Student: The target is a transcriptional regulator with an XRE-family HTH domain, from Streptosporangiaceae.
Target sequence: MTTRQVVAPGRLNQNPKAVRRQRLIAGLSQKALAEKAGVSANHMCNIERGHRSASVEMLHRIATALECDIEGLLAE
Starting antibody Fv, heavy chain then light chain, each numbered sequentially: VH: QVQLQESGPELVKPGASVKISCKASGYTSTNASNSWVKQSNGKSLEWIGIIFTERGKTNYNQKFKGKATLTVDQASSTAYMQLNSLTSEDSAVYYCVRREIISDPKFYWGQGTTLTVSS VL: DIVLTQSPSSIYASLGERVTLTCKASQDIFGLLNWFQQKPGKSPKTLIYRADILKDGVPSRFSGGGSGQDYSLTISSLEFEDIGIYYCLQYFKRPYTFGGGTRLEIK

Predicted complex (target, then binder):
């Protein structure tokens, strides 16, 4: 895609790449992380792809399941 | 509901070590965190550190690195804190605090363990 | 470290009075703040989590609010059982930190 269409950056609460990285460090599949955090597997996939923003509450559950700080999962 | 039972009061001499336990009962999971909190003079509250029960990963308040060591026995749902090289400054009430991951952020508090360090 | 400054340090109030406690953080903590009550000789009890969510079983006269750096706990109509010390806790960034507490007593 070569279009110059502006996407509204920063509307995501999470940094999708950081969420994925921390999940891989923890050795968890998206499904396993979703189960641990009490979210749907589809929702977890969309959070990691940047197609859906995770609420602060949801990110806190994800961070706890990953045994990391929520600060490391937040968008900059 | 989760209930936390800490070990009983300790009276120890300076230079000794002590190990405080915190047994979780009721509906518990392997997917939780245990923190420890020091309360001095019935007022000041300080977070000592956290241990995650599934993988045993720890994070310490810098002030307590070298003083406290956190461990967990997942099979018995018991968290431990060892305090080393005790001085009178370590005399306090110590609370274990548990949070189940899905119950964000419900903190369950133990009853407290009173530690008295006296010569 | 994130410093939490609670004010006032003490409140003396009458039964039925509206009471408000404040907790100011040294930086944005994104609402990751709990309030808890401690009575003498007892373990703390959580009242409010995530700044404004009342824990199940806590009387509806308690409410929390705020965002960013500025948070508050309100008791709409003070009762005798509300005597104790109230603390805020931030869990946004390690080390987790507590406010110094607000002592609540009845005239």
């Amino acid at each position: 895609m070569t279009t110059r269409q502006v996407v509204a950056p920063g509307r995501l609460n999470q940094n999708p790449k950081a969420v994925r990285r921390q999940r891989l460090i923890a050795g968890l599949s998206q499904k396993a992380l979703a189960e641990k955090a009490g979210v749907s597997a589809n929702h977890m996939c969309n959070i990691e792809r940047g197609h859906r923003s995770a609420s602060v509450e949801m990110l806190h559950r994800i961070a706890t399941a990953l045994e990391c700080d929520i600060e490391g999962l937040l968008a900059e | 509901q989760v209930q936390l039972q800490e070990s009983g009061p300790e009276l120890v001499k300076p230079g000794a070590s002590v190990k405080i336990s915190c047994k979780a009962s009721g509906y518990t999971s392997t997917n939780a965190s245990n923190s420890w909190v020091k309360q001095s003079n019935g007022k000041s509250l300080e977070w000592i550190g956290i241990i995650f029960t599934e993988r045993g990963k720890t994070n310490y308040n810098q002030k307590f690195k070298g003083k406290a060591t956190l461990t967990v026995d997942q099979a018995s749902s018991t968290a431990y804190m060892q305090l080393n090289s005790l001085t009178s400054e370590d005399s306090a009430v110590y609370y274990c605090v548990r949070r189940e991951i899905i119950s964000d952020p419900k903190f369950y508090w133990g009853q407290g363990t009173t530690l008295t360090v006296s010569s | 470290d994130i410093v939490l400054t609670q004010s006032p340090s003490s409140i003396y109030a009458s039964l039925g009075e509206r009471v408000t406690l404040t907790c100011k953080a040294s930086q944005d903590i994104f609402g990751l703040l709990n309030w808890f009550q401690q009575k003498p000789g007892k373990s703390p009890k959580t009242l409010i989590y995530r700044a404004d969510i009342l824990k199940d079983g806590v009387p509806s006269r308690f409410s929390g609010g705020g965002s960013g750096q500025d948070y508050s706990l309100t008791i709409s109509s003070l009762e005798f059982e509300d005597i104790g010390i109230y603390y805020c806790l931030q869990y946004f960034k390690r080390p987790y930190t507590f406010g110094g507490g607000t002592r609540l007593e009845i005239k």
Structures and changes in binding alike come from a structure prediction model's interface confidence, not from the lab.

Student: The first variant combines three substitutions: heavy-chain asparagine 31 to glutamine (CDR-H1), heavy-chain lysine 57 to histidine (CDR-H2) and light-chain arginine 50 to asparagine (CDR-L2). How does it fare?

Tutor: The modelled interaction stays about as strong, so the starting design remains the parent. Heavy-chain Asn31 gives its side-chain hydrogen bond to the backbone of target Lys36; Gln31 only rests against that lysine. His57 still lies against target Glu67 but drops Lys57's hydrogen bond to its backbone. Light-chain Asn50 loses the salt bridge Arg50 makes with target Glu57. Together these polar losses look tolerable, probably because the rest of the interface holds.

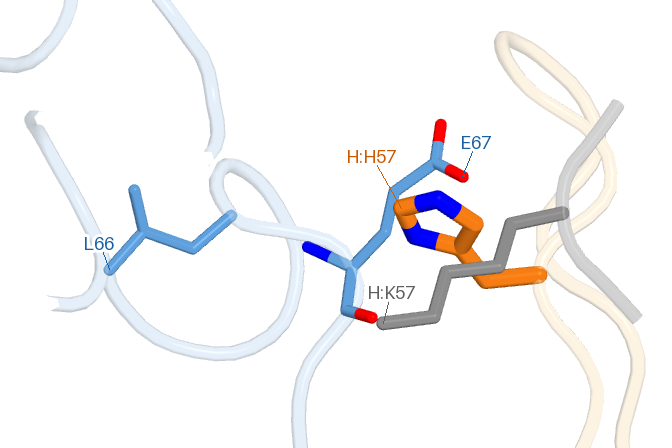
Heavy-chain lysine 57 to histidine, with target Leu66 and Glu67; the old side chain is gray, the new one orange and the target's residues blue. These views use one predicted model apiece and draw its polar contacts as dashes; some don't hold up in repeat predictions, and the text doesn't count them.

Student: Next, heavy-chain asparagine 31 to glutamic acid, with heavy-chain phenylalanine 52 to threonine in CDR-H2. What happens?

Tutor: The modelled interaction gets weaker, and the parent stands. Phe52 lies across target Thr64 and Glu67; in the variant, the model can't place either new residue with confidence. Glu31 has a charge that should suit Lys36, so the likelier problem is threonine, which offers far less surface than phenylalanine. With both changed at once, that remains an inference.

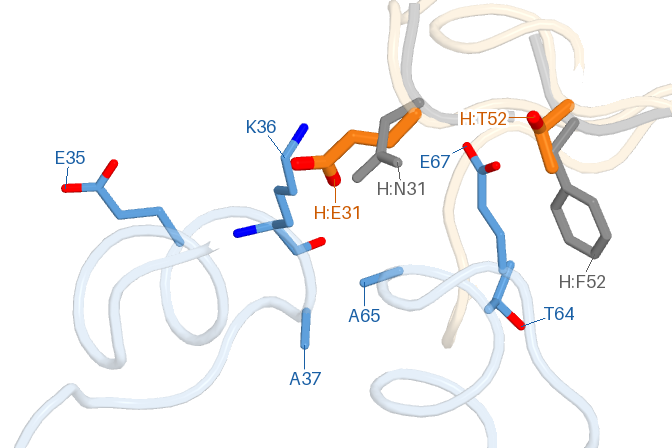
Heavy-chain phenylalanine 52 to threonine and asparagine 31 to glutamic acid, laid onto the earlier design's pose, near target Lys36, Thr64 and Glu67.

Student: What about heavy-chain phenylalanine 52 to histidine, lysine 57 to tyrosine, and isoleucine 102 to tyrosine in CDR-H3?

Tutor: Here too the modelled interaction weakens, so nothing is carried forward. Phe52 and Lys57 both contact target Glu67, while Ile102 makes only marginal contact around Lys36 and Arg61. No reliable position emerges for any of the three replacements. Histidine keeps a ring at 52 but is more polar than phenylalanine, which may cost some packing; the trial can't separate that from the two tyrosines.

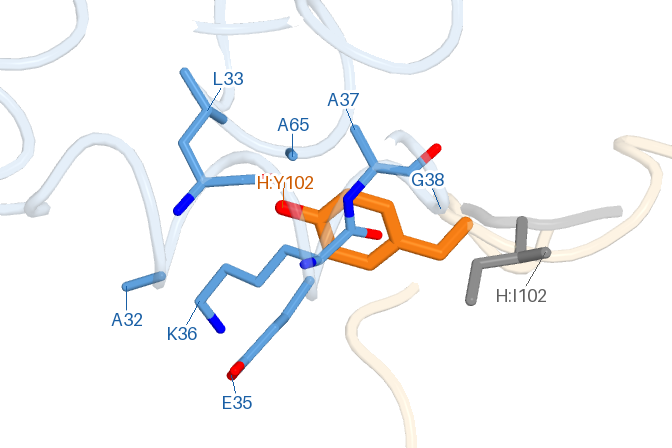
Heavy-chain isoleucine 102 to tyrosine, laid onto the earlier design's pose, near target Glu35, Lys36 and Gly38.

Student: Now heavy-chain isoleucine 101 to methionine in CDR-H3, plus light-chain lysine 93 to glutamine and arginine 94 to lysine in CDR-L3. Does this variant gain or lose?

Tutor: It loses: the modelled interaction is weaker, and the parent is unchanged. Ile101 sits against target Arg61 and Thr64, light-chain Lys93 against Glu71, and light-chain Arg94 forms a salt bridge with Asp69. The variant's contacts can't be read with confidence. Glutamine does remove a positive charge beside Glu71, a plausible cost, whereas methionine stays hydrophobic and Lys94 stays positive.

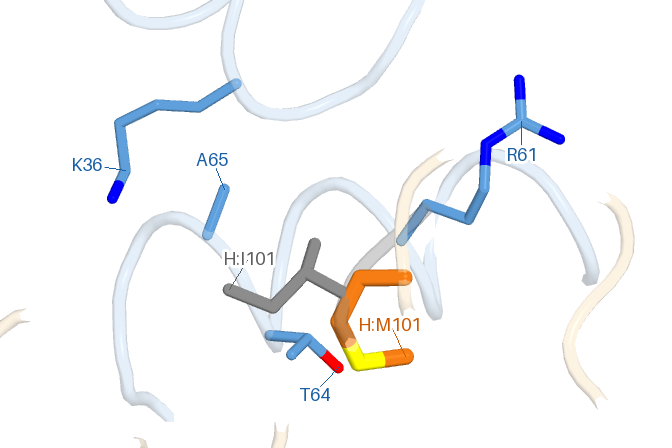
Heavy-chain isoleucine 101 to methionine, near target Lys36, Arg61 and Thr64.

Student: The next variant carries heavy-chain arginine 55 to glutamic acid in CDR-H2, light-chain arginine 50 to asparagine, and light-chain arginine 94 to glycine. The result?

Tutor: A weaker modelled interaction, so the parent stays. All three arginines pair with acids on the target: heavy-chain Arg55 with Glu67, light-chain Arg50 with Glu57, and light-chain Arg94 with Asp69. The variant strips out all three positive charges and sets a negative one near Glu67, where repulsion is likely. Its pose is too uncertain to say which loss matters most.

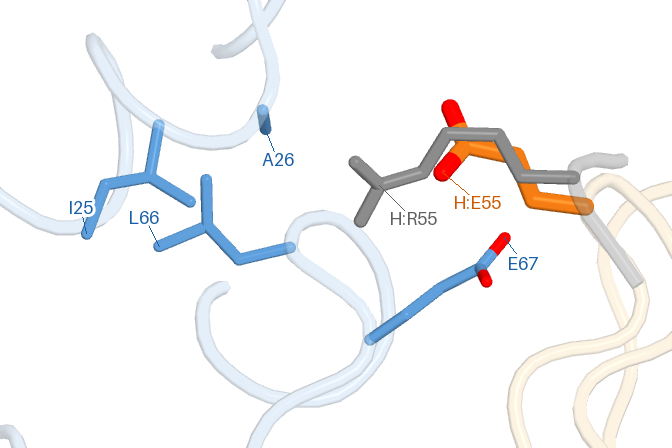
Heavy-chain arginine 55 to glutamic acid, near target Ala26, Leu66 and Glu67.

Student: And heavy-chain asparagine 31 to arginine, phenylalanine 52 to aspartic acid, and aspartic acid 104 to proline in CDR-H3?

Tutor: The modelled interaction weakens again, and the parent is kept. Arg31 would bring a positive charge toward target Lys36, and Asp52 would put a negative one where Phe52 meets Glu67. Like charges at both places are a reasonable suspicion. Asp104 has no steady contact with the target in the parent, so its part is unclear, and none of the new side chains is confidently placed.

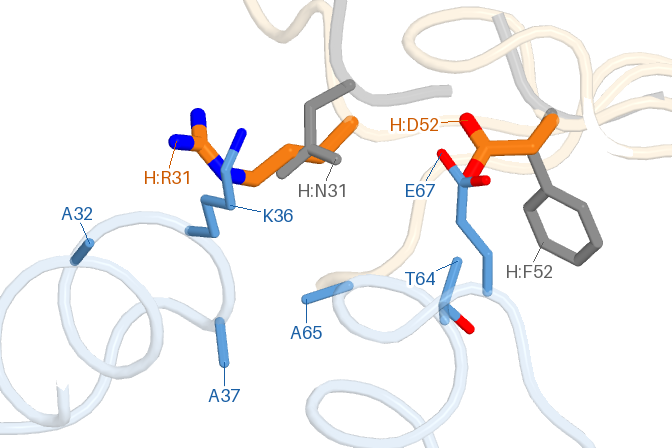
Heavy-chain asparagine 31 to arginine and phenylalanine 52 to aspartic acid, laid onto the earlier design's pose, near target Lys36, Thr64 and Glu67.

Student: Try heavy-chain phenylalanine 52 to glutamine and isoleucine 101 to tyrosine, with light-chain tyrosine 91 to serine in CDR-L3.

Tutor: This variant is also predicted to interact more weakly and isn't adopted. Phe52 covers target Thr64 and Glu67, Ile101 covers Arg61 and Thr64, and light-chain Tyr91 lies against His60. Glutamine and serine are both more polar than what they replace, and serine is much smaller, so lost packing is the probable theme. The model gives no dependable arrangement to confirm it.

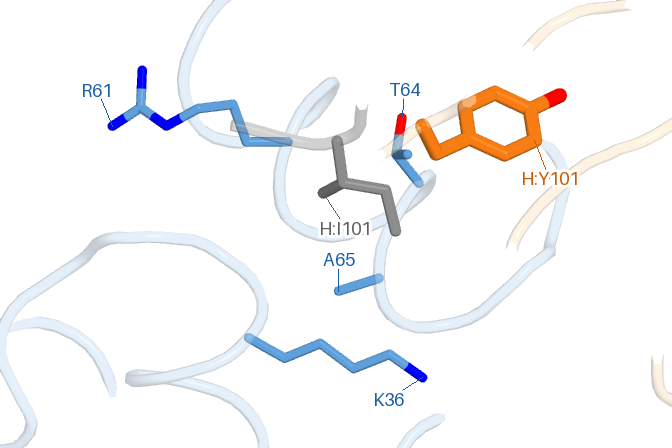
Heavy-chain isoleucine 101 to tyrosine, near target Lys36, Arg61 and Thr64.

Student: On the light chain alone: arginine 50 to aspartic acid, phenylalanine 92 to glutamine, and tyrosine 96 to proline, the last two in CDR-L3. Which way does it go?

Tutor: Toward a weaker modelled interaction; the parent holds. Arg50 pairs with target Glu57, so Asp50 swaps attraction for likely repulsion. Phe92 rests against Ile70, Glu71 and Leu74, a partly greasy patch that glutamine suits less well. Tyr96 only grazes Asp69. The three effects can't be separated, since the variant has no trustworthy pose.

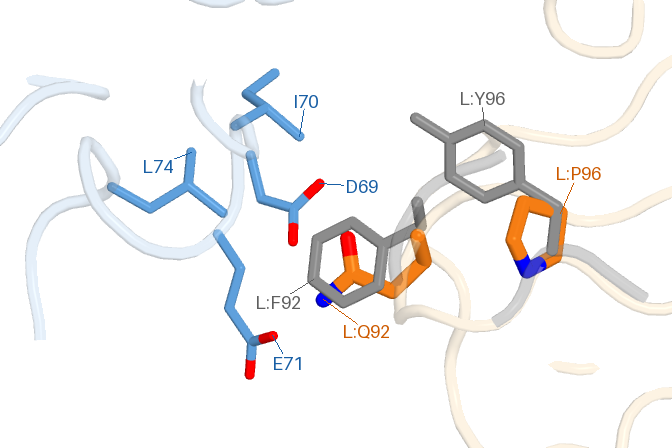
Light-chain phenylalanine 92 to glutamine and tyrosine 96 to proline, laid onto the earlier design's pose, near target Asp69, Ile70, Glu71 and Leu74.

Student: Two light-chain substitutions now: tyrosine 91 to valine and tyrosine 96 to lysine.

Tutor: The modelled interaction gets weaker, and the parent remains. Valine gives up the aromatic ring that Tyr91 lays against target His60. Lys96 should be welcome near Asp69 on charge alone, so charge doesn't account for the result. With neither residue confidently placed, the cause stays open.

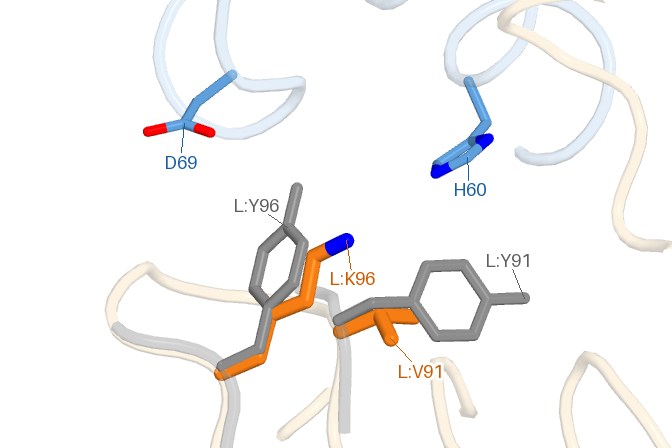
Light-chain tyrosine 91 to valine and tyrosine 96 to lysine, laid onto the earlier design's pose, near target His60 and Asp69.

Student: What do heavy-chain phenylalanine 52 to tyrosine, light-chain tyrosine 91 to aspartic acid and light-chain arginine 94 to threonine do together?

Tutor: They make the modelled interaction stronger, and this variant becomes the parent. Tyr52 keeps its ring against target Thr64 and Glu67. Thr94 trades the salt bridge with Asp69 for hydrogen bonds from both its backbone and its side chain. Asp91 nearly lets go of His60, and two hydrogen bonds elsewhere disappear: heavy-chain Asn31 to Lys36 and heavy-chain Arg99 to Thr64. The new bonding to Asp69 may outweigh those losses, but the gain belongs to the trio.

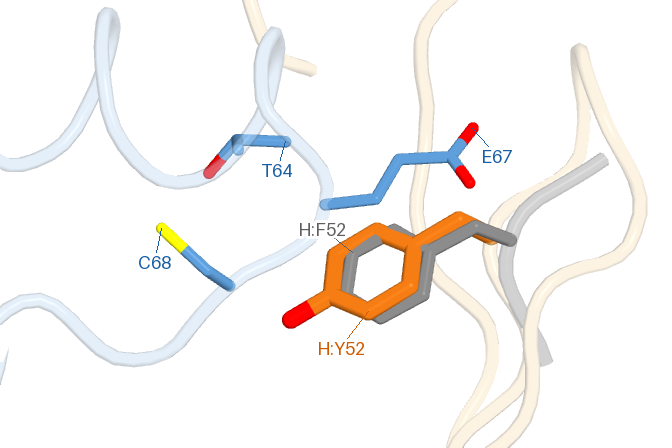
Heavy-chain phenylalanine 52 to tyrosine, near target Thr64, Glu67 and Cys68.

Student: A single substitution in this new parent: heavy-chain arginine 55 to isoleucine.

Tutor: The modelled interaction becomes far weaker, so the parent is retained. Here Arg55 does a lot: its side chain hydrogen-bonds to the backbone of target Ala26 and Leu66 and forms a salt bridge with Glu67, while its own backbone also bonds to Glu67. Isoleucine can't make the side-chain bonds, and the model no longer finds a confident pose. As the only change, it owns the whole drop.

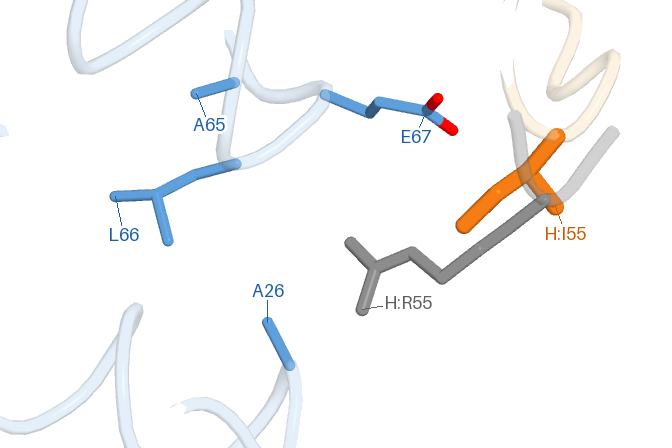
Heavy-chain arginine 55 to isoleucine, near target Ala26, Leu66 and Glu67.

Student: Same position, but heavy-chain arginine 55 to leucine?

Tutor: This time the modelled interaction is about as strong as the parent's, and the parent is kept. Leu55 loses the same salt bridge and side-chain hydrogen bonds, yet its backbone still bonds to target Glu67 and its side chain still lies there. Heavy-chain Glu54 adds a backbone hydrogen bond to Glu67. So losing the charge can't by itself explain isoleucine's collapse, and the contacts don't show why the two differ.

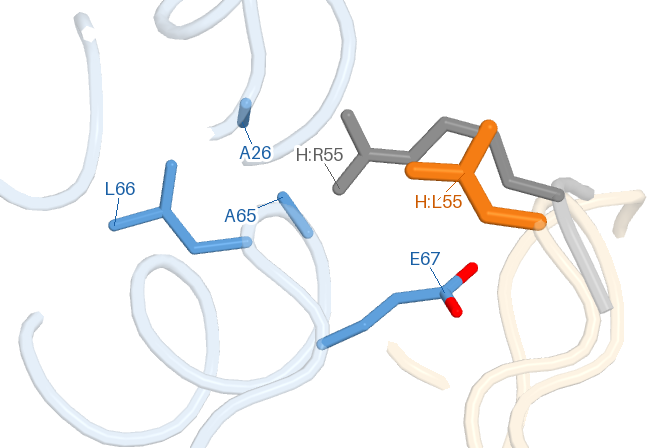
Heavy-chain arginine 55 to leucine, near target Ala26, Leu66 and Glu67.

Student: Another single substitution: light-chain phenylalanine 92 to leucine.

Tutor: The modelled interaction gets far stronger, and Leu92 joins the parent. Phe92 leans on target Glu71 and Leu74; Leu92 keeps to Glu71 and gains a backbone-to-backbone hydrogen bond with it. Heavy-chain Pro105 now meets His60, and light-chain Lys93 reaches Asp69. A smaller hydrophobic side chain probably lets the loop sit closer. No other edit shares the credit.

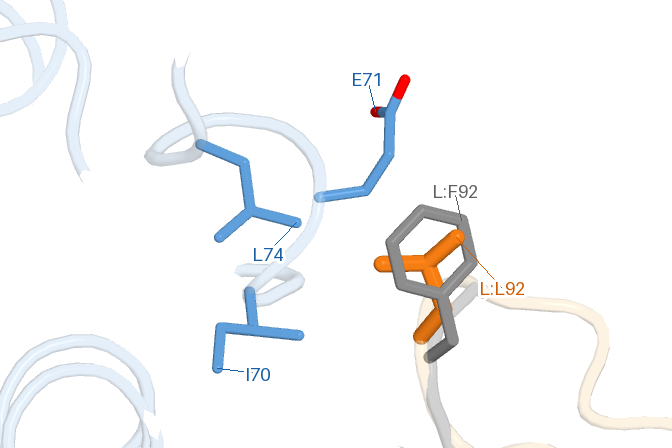
Light-chain phenylalanine 92 to leucine, near target Ile70, Glu71 and Leu74.

Student: Then light-chain phenylalanine 30 to isoleucine in CDR-L1, with light-chain aspartic acid 91 back to tyrosine?

Tutor: The modelled interaction weakens, and the parent stays. Both new residues do find contacts: Ile30 touches target Val56 and Leu74, and Tyr91 returns to His60. However, Leu92 loses both its backbone bond and its packing at Glu71, and heavy-chain Lys57 loses its bond to the backbone of Glu67. A new hydrogen bond from heavy-chain Asn59 to Asp69 apparently doesn't compensate.

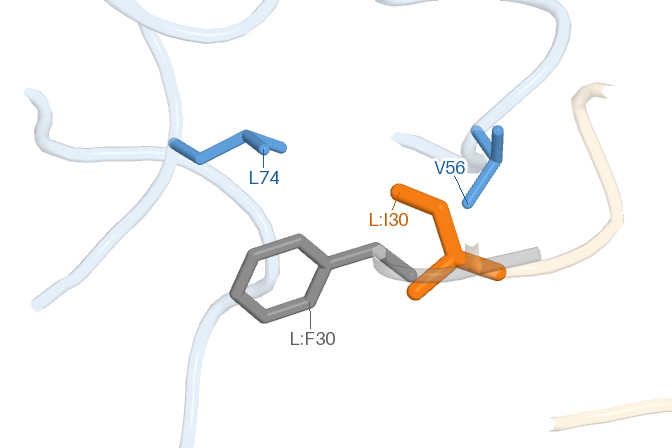
Light-chain phenylalanine 30 to isoleucine, near target Val56 and Leu74.

Student: Next come heavy-chain asparagine 31 to valine, light-chain phenylalanine 30 to histidine and light-chain lysine 93 to arginine.

Tutor: A stronger modelled interaction, and all three are carried forward. Asn31 has only slight contact with target Lys36 in this parent, while Val31 settles against Lys36, Thr64 and Ala65. His30 stays against Leu74. Arg93 keeps Lys93's contacts with Asp69 and Glu71 and adds a salt bridge to Glu71. Better packing and charge pairing both fit the gain, but it is shared.

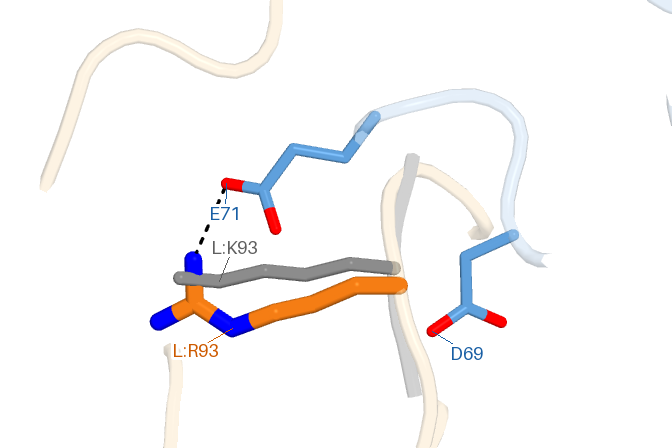
Light-chain lysine 93 to arginine, near target Asp69 and Glu71.

Student: And heavy-chain threonine 30 to aspartic acid in CDR-H1 with serine 103 to glycine in CDR-H3?

Tutor: The modelled interaction strengthens, and this variant becomes the parent. Residue 30 has no steady target contact before or after. Gly103 gains a backbone hydrogen bond to target Arg61, and its neighbours Asp104 and Pro105 now touch Glu57 and Arg61. In exchange, light-chain Arg50 loses its salt bridge with Glu57 and heavy-chain Arg99 its bond to His60. Glycine's small size may help the loop approach, though the pair shares the result.

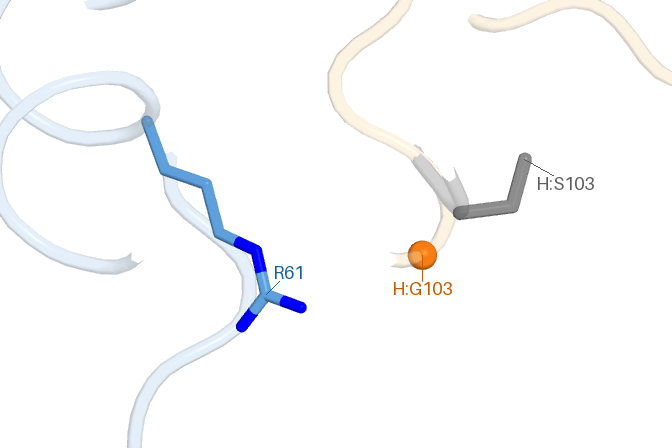
Heavy-chain serine 103 to glycine, near target Arg61.

Student: Which design is the best overall?

Tutor: This last parent, whose modelled interaction is far stronger than the starting design's.
Final antibody Fv, heavy chain then light chain: VH: QVQLQESGPELVKPGASVKISCKASGYTSDVASNSWVKQSNGKSLEWIGIIYTERGKTNYNQKFKGKATLTVDQASSTAYMQLNSLTSEDSAVYYCVRREIIGDPKFYWGQGTTLTVSS VL: DIVLTQSPSSIYASLGERVTLTCKASQDIHGLLNWFQQKPGKSPKTLIYRADILKDGVPSRFSGGGSGQDYSLTISSLEFEDIGIYYCLQDLRTPYTFGGGTRLEIK

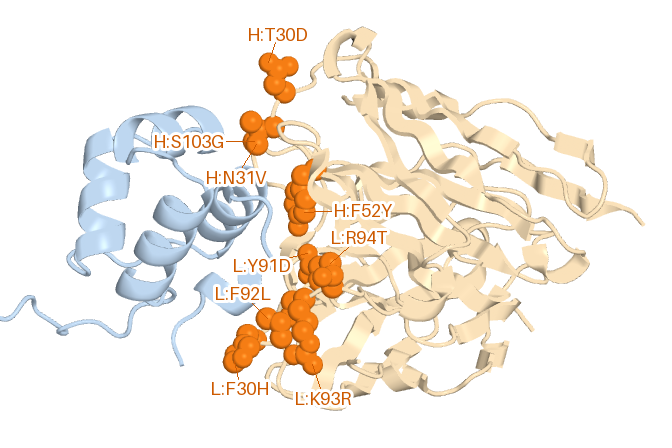
The whole final complex, target pale blue and binder pale orange, with side chains that differ from the start as orange spheres.

Student: So what does this target want from a binder?

Tutor: The predictions favor a heavy chain that grips target Lys36, Thr64 and Glu67, and a light chain that grips Asp69 and Glu71. At heavy-chain 52, they favor a large aromatic, phenylalanine or tyrosine; threonine, histidine, aspartic acid and glutamine all appear in weaker variants, though never alone. At heavy-chain 55, arginine suits Glu67, leucine is tolerated and isoleucine is best avoided. Valine at heavy-chain 31 and isoleucine at 101 supply hydrophobic contact, and glycine at 103 accompanies a closer CDR-H3.

On the light chain, leucine at 92 has the clearest support, because it was tested alone. Arginine at 93 matches Glu71, and threonine at 94 hydrogen-bonds to Asp69; both came with other edits. Position 91 stays unsettled, since tyrosine and aspartic acid each appear in both stronger and weaker company.

What to avoid, on these predictions, is negative charge facing Glu57 or Glu67, and small or polar residues where the interface relies on packing. Asp104 is a caution against treating this as absolute: it sits close to Glu57 in the best design.